# Substitutions in a minibinder against holo-[acyl-carrier-protein] synthase

Our target is holo-[acyl-carrier-protein] synthase from Bacillota.

Target sequence: MSAIYMKAKGVMDVLKPEPLRVGLDVVLVSRVEQMYNKRPRQFVQRFFGEDEREYCLAPSRPACRFQRFAGRIAAKEAVMKVLGQGWPRLSWTDIQIVSDGSGRPVVELRGKALEIMDRLGLASIQVSITHDGDIAAAVAVGISRMVDSDGLN

Starting binder: DDDDDDDDDDDEFKKIVLEQADILIPQVIPELVERLKELGIDPRSTGIAEKMKKALYEIFDDILDELDDDN

Here is the predicted structure of the unmutated complex.
């Protein structure tokens, strides 16, 4: 396919990126606690990077810690759905849910997850985490980059 | 010439975002209900669906605000 062919096709460009992608997931806090209790060190190391571990373990109450763990896992699953790929192709730590200065969850992608985000043409992924009793739920929204005539900024 | 196209692209992208929100937000509830049922939870025993819908509206509002600010 020649470069001339691709530029002429740009006027008939049917490859508009999806402006938004949505993913969601739900996790039971009690199930996350059971996973942790079986192998606490392996659980923490498998799912969380250092900043996430510090955040999730900060509360003195174990119930609050498990809510934080479950919320982060739900958020990572929601992000994986936005990316259209998950475990085992992505490590759980390739998707980091960190906090900004206001405590709001922020998505940081690394490794293969970042490569997929770039290939999908996403400028950012936003996430929200909510709880109700034993339920931790998260939704993630991927936002496409606005692409001009050059196609790559 | 090309300056007109830049402004039109931003306005068209906002329109597409609004249309996608109208499509995507209603689709979230059935997916959430299906996930709750897989976990053995009666969807009517929890307020999580309404909280998730609110969270989605807030995310879309933030996206639209960022598009305005970035112009």
């Amino acid at each position: 396919m020649s470069a001339i062919y691709m530029k002429a096709k740009g006027v008939m460009d049917v490859l508009k990126p999806e402006p938004l992608r949505v993913g969601l997931d739900v996790v039971l806090v009690s199930r996350v606690e059971q996973m942790y209790n079986k192998r606490p060190r392996q659980f923490v190391q498998r799912f969380f990077g250092e900043d996430e571990r510090e955040y999730c373990l900060a509360p003195s109450r174990p119930a609050c810690r498990f809510q934080r763990f479950a919320g982060r896992i739900a958020a990572k699953e929601a992000v994986m759905k936005v990316l259209g790929q998950g475990w085992p192709r992505l490590s759980w730590t390739d998707i980091q849910i960190v906090s900004d200065g206001s405590g709001r969850p922020v998505v940081e992608l690394r490794g293969k997850a970042l490569e997929i985000m770039d290939r999908l043409g996403l400028a950012s992924i936003q996430v929200s985490i909510t709880h109700d009793g034993d339920i931790a739920a998260a939704v993630a929204v991927g936002i496409s980059r606005m692409v001009d005539s050059d196609g790559l900024n | 010439d090309d300056d007109d196209d830049d402004d039109d692209d931003d306005d068209e992208f906002k329109k597409i975002v609004l249309e996608q929100a109208d499509i995507l937000i209603p689709q979230v509830i059935p997916e959430l209900v299906e996930r709750l049922k897989e976990l053995g939870i009666d969807p009517r025993s929890t307020g999580i669906a309404e909280k998730m819908k609110k969270a989605l509206y807030e995310i879309f509002d933030d996206i639209l605000d960022e598009l305005d600010d970035d112009n």

The structures and binding effects here are computed, and it would take experiments to confirm them.

## Phe13 to Tyr

We compare each design with the parent, the best so far, which for now is the starting binder. Its Phe13, in helix 1, rests against target Pro19 and Met146, and we change it to Tyr.

Predicted binding stays about level. Tyrosine keeps those contacts and hydrogen-bonds to the backbone of target Ser144, a gain that may only repay the cost of taking its hydroxyl out of water. We keep the parent.

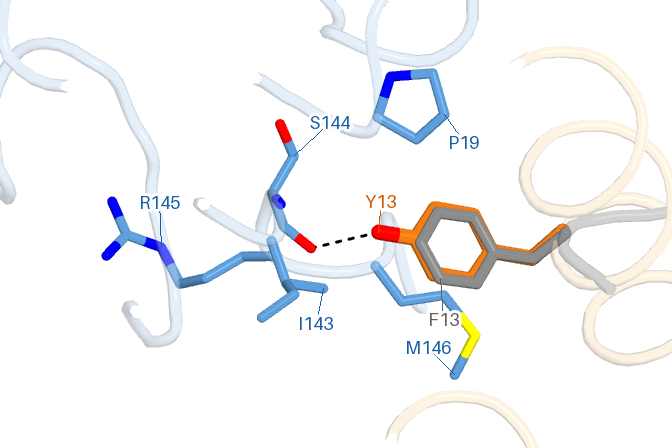
Phe13 to Tyr near target Pro19, Ser144 and Met146, with the old side chain gray, the new one orange and target residues blue. These views use one predicted model apiece and draw its polar contacts as dashes; some don't hold up in repeat predictions, and the text doesn't count them.

## Val28 to Thr

Further along helix 1, Val28 touches target Leu24. What happens with Thr, similar in shape but polar?

It is expected neither to help nor to hurt, so valine stays. Threonine reaches the same leucine, suggesting that this contact tolerates some polarity.

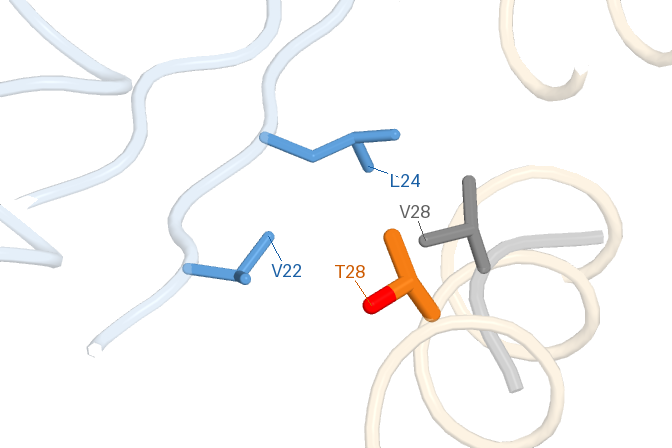
Val28 to Thr beside target Val22 and Leu24.

## Ile16 to Asn and Ile59 to Tyr

Now we alter both helices. Ile16, in helix 1 against target Pro19, becomes Asn, while Ile59, in helix 2 against target Val141, becomes Tyr.

The pair is predicted to weaken binding greatly, and we drop it. Asn16 leaves the proline and only grazes target Pro17 and Glu18, while Tyr59 meets target Gln126 and Val141. Lost hydrophobic contact at 16 or added bulk at 59 could be responsible.

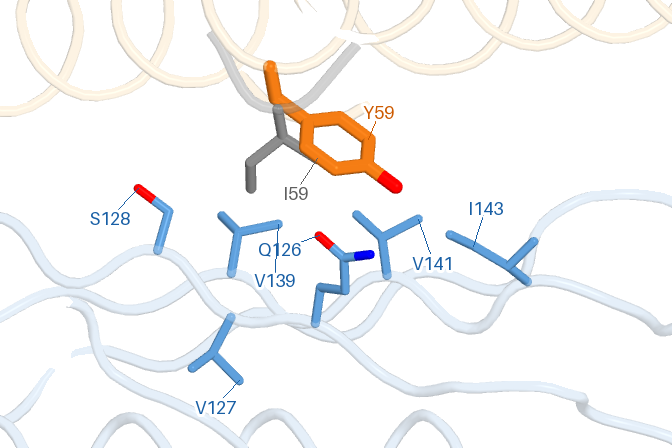
Ile59 to Tyr near target Gln126, Val139 and Val141.

## Leu39 to Ile and Asp62 to Ser

Leu39, in helix 1, lies against target Val26 and Leu28 and becomes Ile. Asp62, in helix 2, just brushes target Arg104 and Gln126 and becomes Ser.

We see little change in predicted binding, and the parent stands. Ile39 retains only the Leu28 contact, and Ser62 remains peripheral, so there seems to be some latitude here.

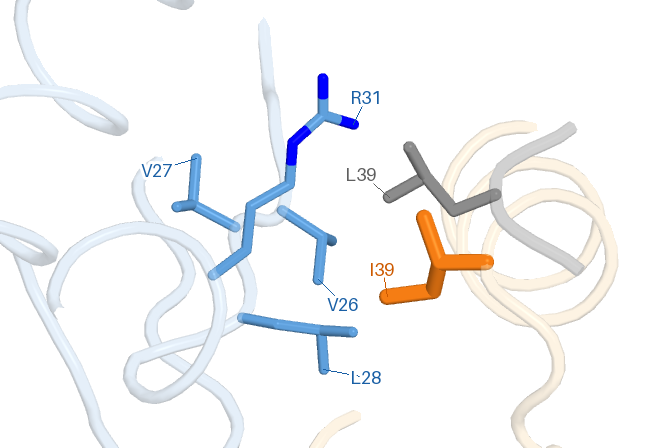
Leu39 to Ile beside target Val26 and Leu28.

## Leu32 to Val

Next we shorten Leu32, a helix 1 residue in contact with target Leu24, to Val.

This substitution is predicted to strengthen binding, and the design becomes the parent. Val32 still touches that leucine, but contacts shift elsewhere. Binder Val17 reaches target Leu20, binder Leu56 reaches target Val22, and binder Met52 trades target Ala138 and Val139 for Leu24. The smaller side chain may let both helices settle better onto the target's hydrophobic strands.

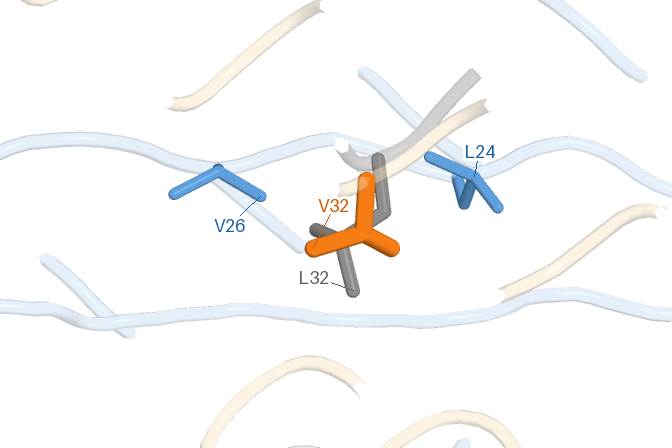
Leu32 to Val beside target Leu24 and Val26.

## Ile41 to Met and Ile48 to Lys

In the binder's loop, Ile41 touches target Leu28 and Ile135 and becomes Met. In helix 2, Ile48 nestles among target Thr130, His131, Asp132, Ile135 and Ala137 and becomes Lys.

Together they are expected to hurt badly, and neither is kept. The binder can no longer be placed reliably, so we have no new contacts to read. Burying lysine's charge is a plausible cause, although Met41 may contribute.

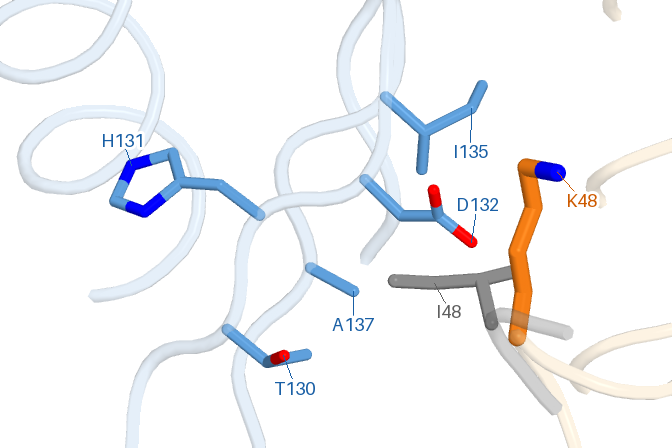
Ile48 to Lys with target Thr130, Asp132, Ile135 and Ala137.

## Ile48 to Met

We stay at that site, between target Thr130 and Ile135, and change only Ile48 to Met.

Binding is predicted to hold steady, so isoleucine remains. Methionine meets all the same target residues, which suggests that another hydrophobic shape can fill this space.

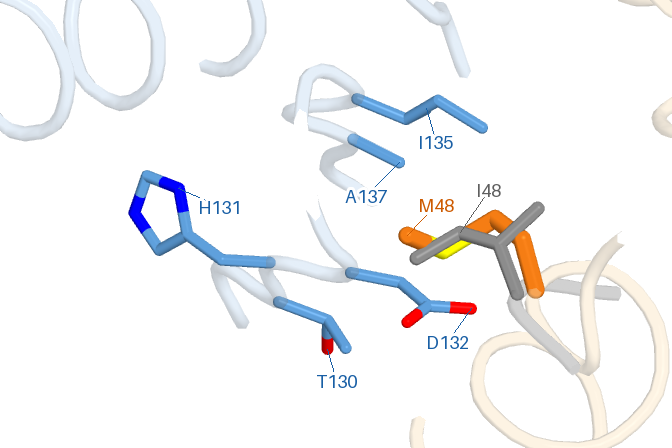
Ile48 to Met among target Thr130, His131, Asp132, Ile135 and Ala137.

## Ile63 to Leu

Late in helix 2, Ile63 leans on target Ile143. We swap it for its isomer, Leu.

The prediction is essentially a tie, and the parent stays. Leu63 extends the contact to target Gln126 and Val141, so touching more residues need not improve a design.

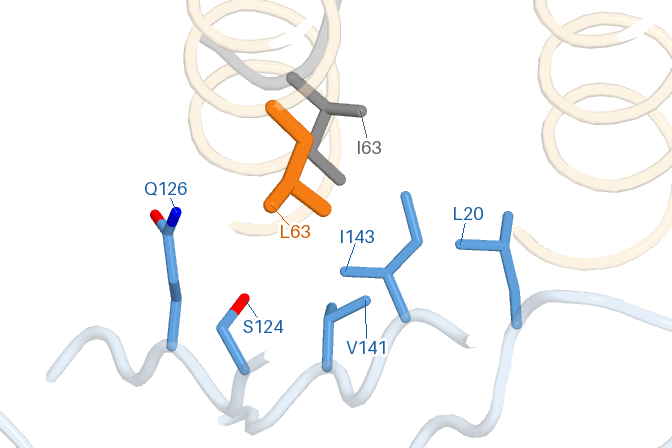
Ile63 to Leu near target Gln126, Val141 and Ile143.

## Met52 to Val and Ile59 to Phe

Both substitutions are in helix 2. Met52, spanning target Leu24, Val26 and Ala137, becomes Val. Ile59, against target Val127, Ser128 and Val141, becomes Phe.

These changes are predicted to weaken binding sharply, and we discard them. Val52 hardly reaches the target, while Phe59 adds target Gln126 and Val139, and binder Leu56 loses that valine. Shortening 52 may leave a gap, and the ring may prop the helix away. Both designs with an aromatic at 59 fare poorly, but neither tests it alone.

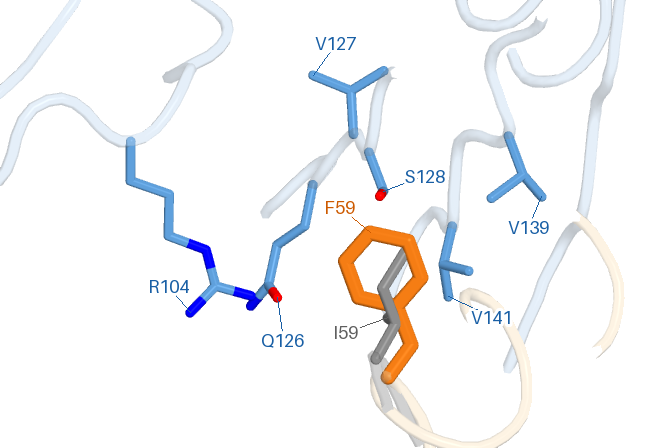
Ile59 to Phe near target Gln126, Ser128, Val139 and Val141.

## Asp9 to Glu and Val32 to Ile

Back in helix 1, Asp9 sits near the like charge of target Asp148 and becomes Glu. Val32, touching target Leu24, becomes Ile.

The combination is expected to hurt, so we leave it behind. Glu9 only skims the aspartate, and Ile32 keeps the leucine contact, which explains little. A preference for a small residue at 32 would fit valine's advantage over leucine, but we cannot exclude an effect of Glu9.

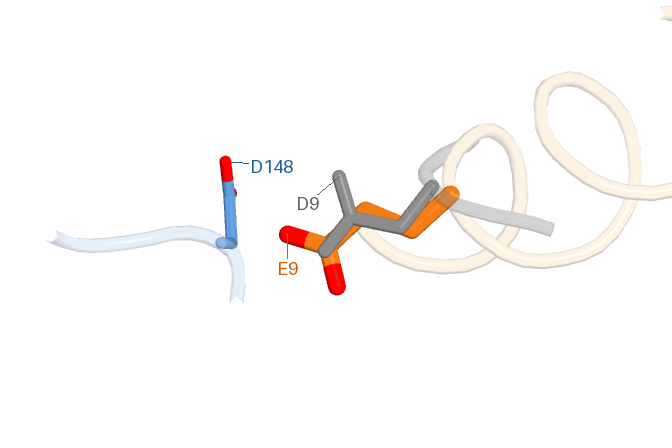
Asp9 to Glu near target Asp148.

## Thr46 to Gln

The binder's loop residue Thr46 hydrogen-bonds to target Asp132 and touches target Ile135. Suppose we make it Gln.

That is predicted to weaken binding, and threonine stays. Gln46 finds no lasting contact with the target. Threonine probably suits this spot because it holds a hydroxyl and a methyl close to the backbone, serving both a polar and a hydrophobic neighbor.

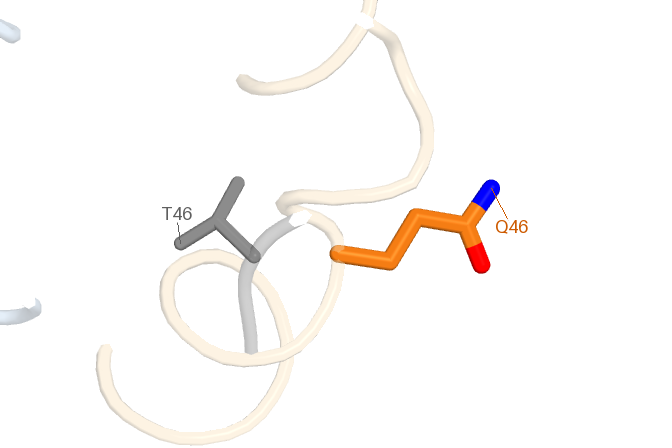
Thr46 to Gln, with the old binder laid onto the new pose and no target residue close enough to draw.

## Lys51 to Arg

In helix 2, Lys51 donates a hydrogen bond to the backbone of target His131. We substitute Arg, preserving the charge.

No real change in binding is expected, and we retain lysine. Arginine keeps the bond and also lies against target Asp132, so either long, basic side chain appears to serve.

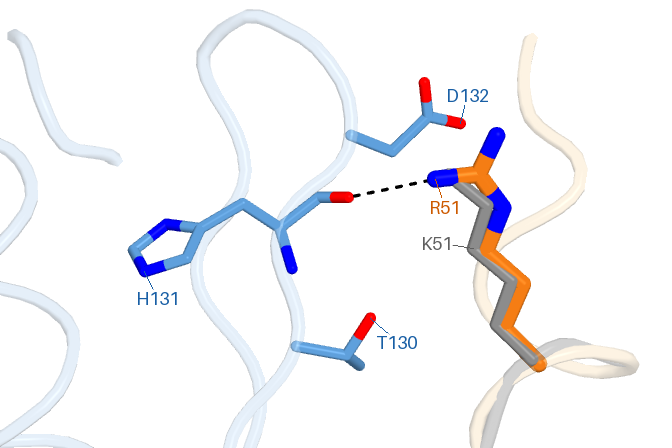
Lys51 to Arg beside target Thr130, His131 and Asp132.

## Ile41 to Val and Asp62 to Leu

Here the loop's Ile41, against target Leu28 and Ile135, becomes Val. Asp62, at the fringe of target Gln126, becomes Leu.

Predicted binding scarcely moves, and the parent is unchanged. Val41 draws back from both partners, and Leu62 only brushes target Arg104. New helix 2 contacts with target Ala138 and Val139 may compensate for the looser loop contact.

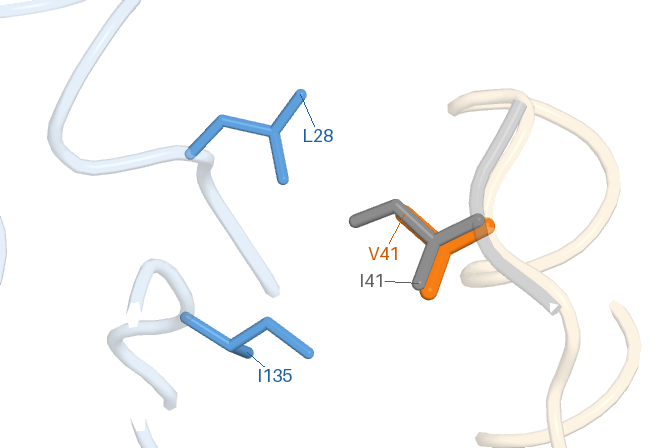
Ile41 to Val near target Leu28 and Ile135.

## Arg35 to Asn

In the parent, Arg35 of helix 1 lies along target Val26. We replace it with the short, neutral Asn.

This comes out about even in predicted binding and is not carried forward. Asn35 touches target Val26 and Ile4, suggesting that the positive charge is dispensable.

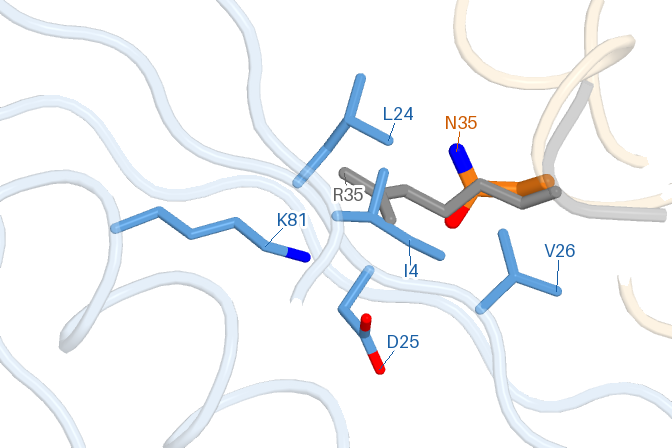
Arg35 to Asn near target Ile4, Asp25, Val26 and Lys81.

## Phe13 to Tyr and Arg35 to Gln

We now revisit two helix 1 positions together. Phe13, currently against target Ile143 and Met146, becomes Tyr, and Arg35, against target Val26, becomes Gln.

The pair is expected to help, and this design becomes the parent. Tyr13 keeps its neighbors, adds target Pro19 and hydrogen-bonds to the backbone of target Ser144. Gln35 hydrogen-bonds to the backbone of target Leu24 and Val26.

An amide can both donate and accept, which suits an exposed strand edge, and glutamine may have the reach that asparagine lacks. Tyr13 alone makes little difference in the starting binder, but neither substitution is tested alone in this parent, so the credit belongs to the pair.

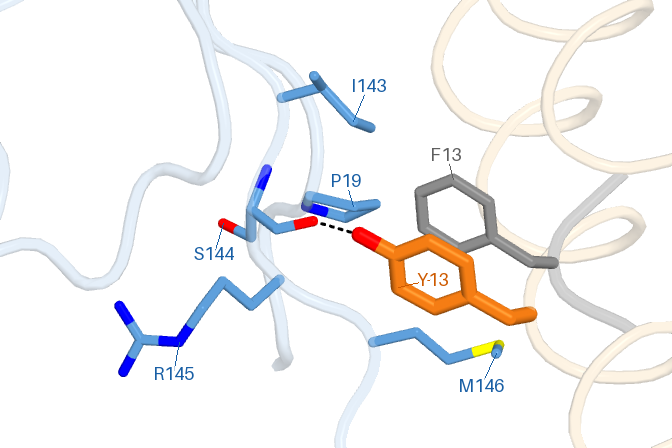
Phe13 to Tyr near target Pro19, Ile143, Ser144 and Met146.

## Val28 to Met and Leu39 to Ala

Still in helix 1, Val28, now only grazing target Leu24, grows to Met. Leu39, covering target Val26 and Leu28, shrinks to Ala.

We set this design aside, because the substitutions are predicted to weaken binding. Met28 engages target Val22 and Leu24, but Ala39 loses target Val26, and binder Tyr13 loses its hydrogen bond. Since Ile39 also gives up Val26 without evident cost, the cause may be alanine's much smaller size or a helix shifted by methionine.

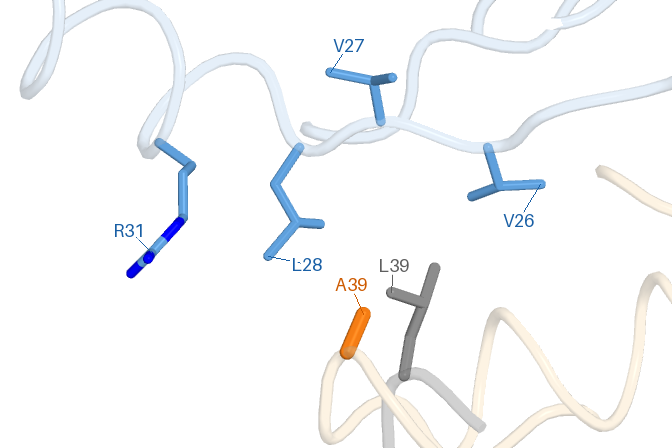
Leu39 to Ala beside target Val26 and Leu28.

## Asp8 to Ala and Leu18 to Glu

Neither Asp8 nor Leu18, both in helix 1, makes sustained contact with the target. We change them to Ala and Glu, respectively.

Binding is expected to be much the same, and we keep the parent. The new side chains also stay clear of the target, which probably explains the result.

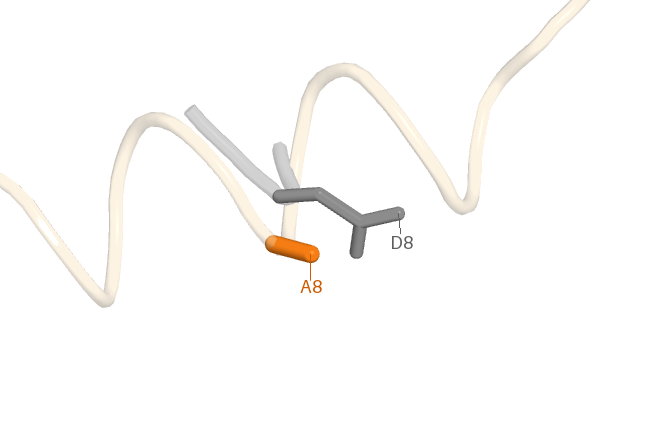
Asp8 to Ala, with no target residue close enough to draw.

## Leu32 to Val, Phe13 to Tyr and Arg35 to Gln together

Our best design carries these three substitutions, which together are predicted to strengthen binding greatly over the start.

Final binder: DDDDDDDDDDDEYKKIVLEQADILIPQVIPEVVEQLKELGIDPRSTGIAEKMKKALYEIFDDILDELDDDN

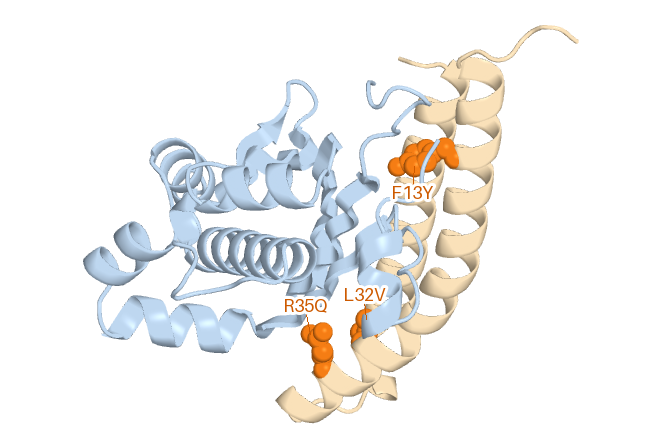
The whole final complex, with the target pale blue, the binder pale orange and the side chains of Tyr13, Val32 and Gln35 as orange spheres.

So what does this target want? The predictions favor hydrophobic side chains laid across its strands. Binder Ile16 and Val17 cover target Pro19, Leu39 covers target Val26 and Leu28, and Ile48 fills the site beside target Ile135. Binder Met52, Leu56, Ile59, Phe60 and Ile63 continue that surface along helix 2. At binder position 32 they favor a compact valine, apparently for the room it leaves.

Around this core they favor polar groups that reach a partner. Binder Tyr13 and Gln35, taken together, bond to the target backbone, as does Lys or Arg at 51, while Thr46 and the backbone of Gly47 hold target Asp132.

The predictions argue against lengthening binder Thr46 to Gln. Less certainly, because these come from paired substitutions, they discourage a charge at 48, an aromatic ring at 59, a polar residue at 16, extra bulk at 28 or 32, and much shorter side chains at 39 or 52.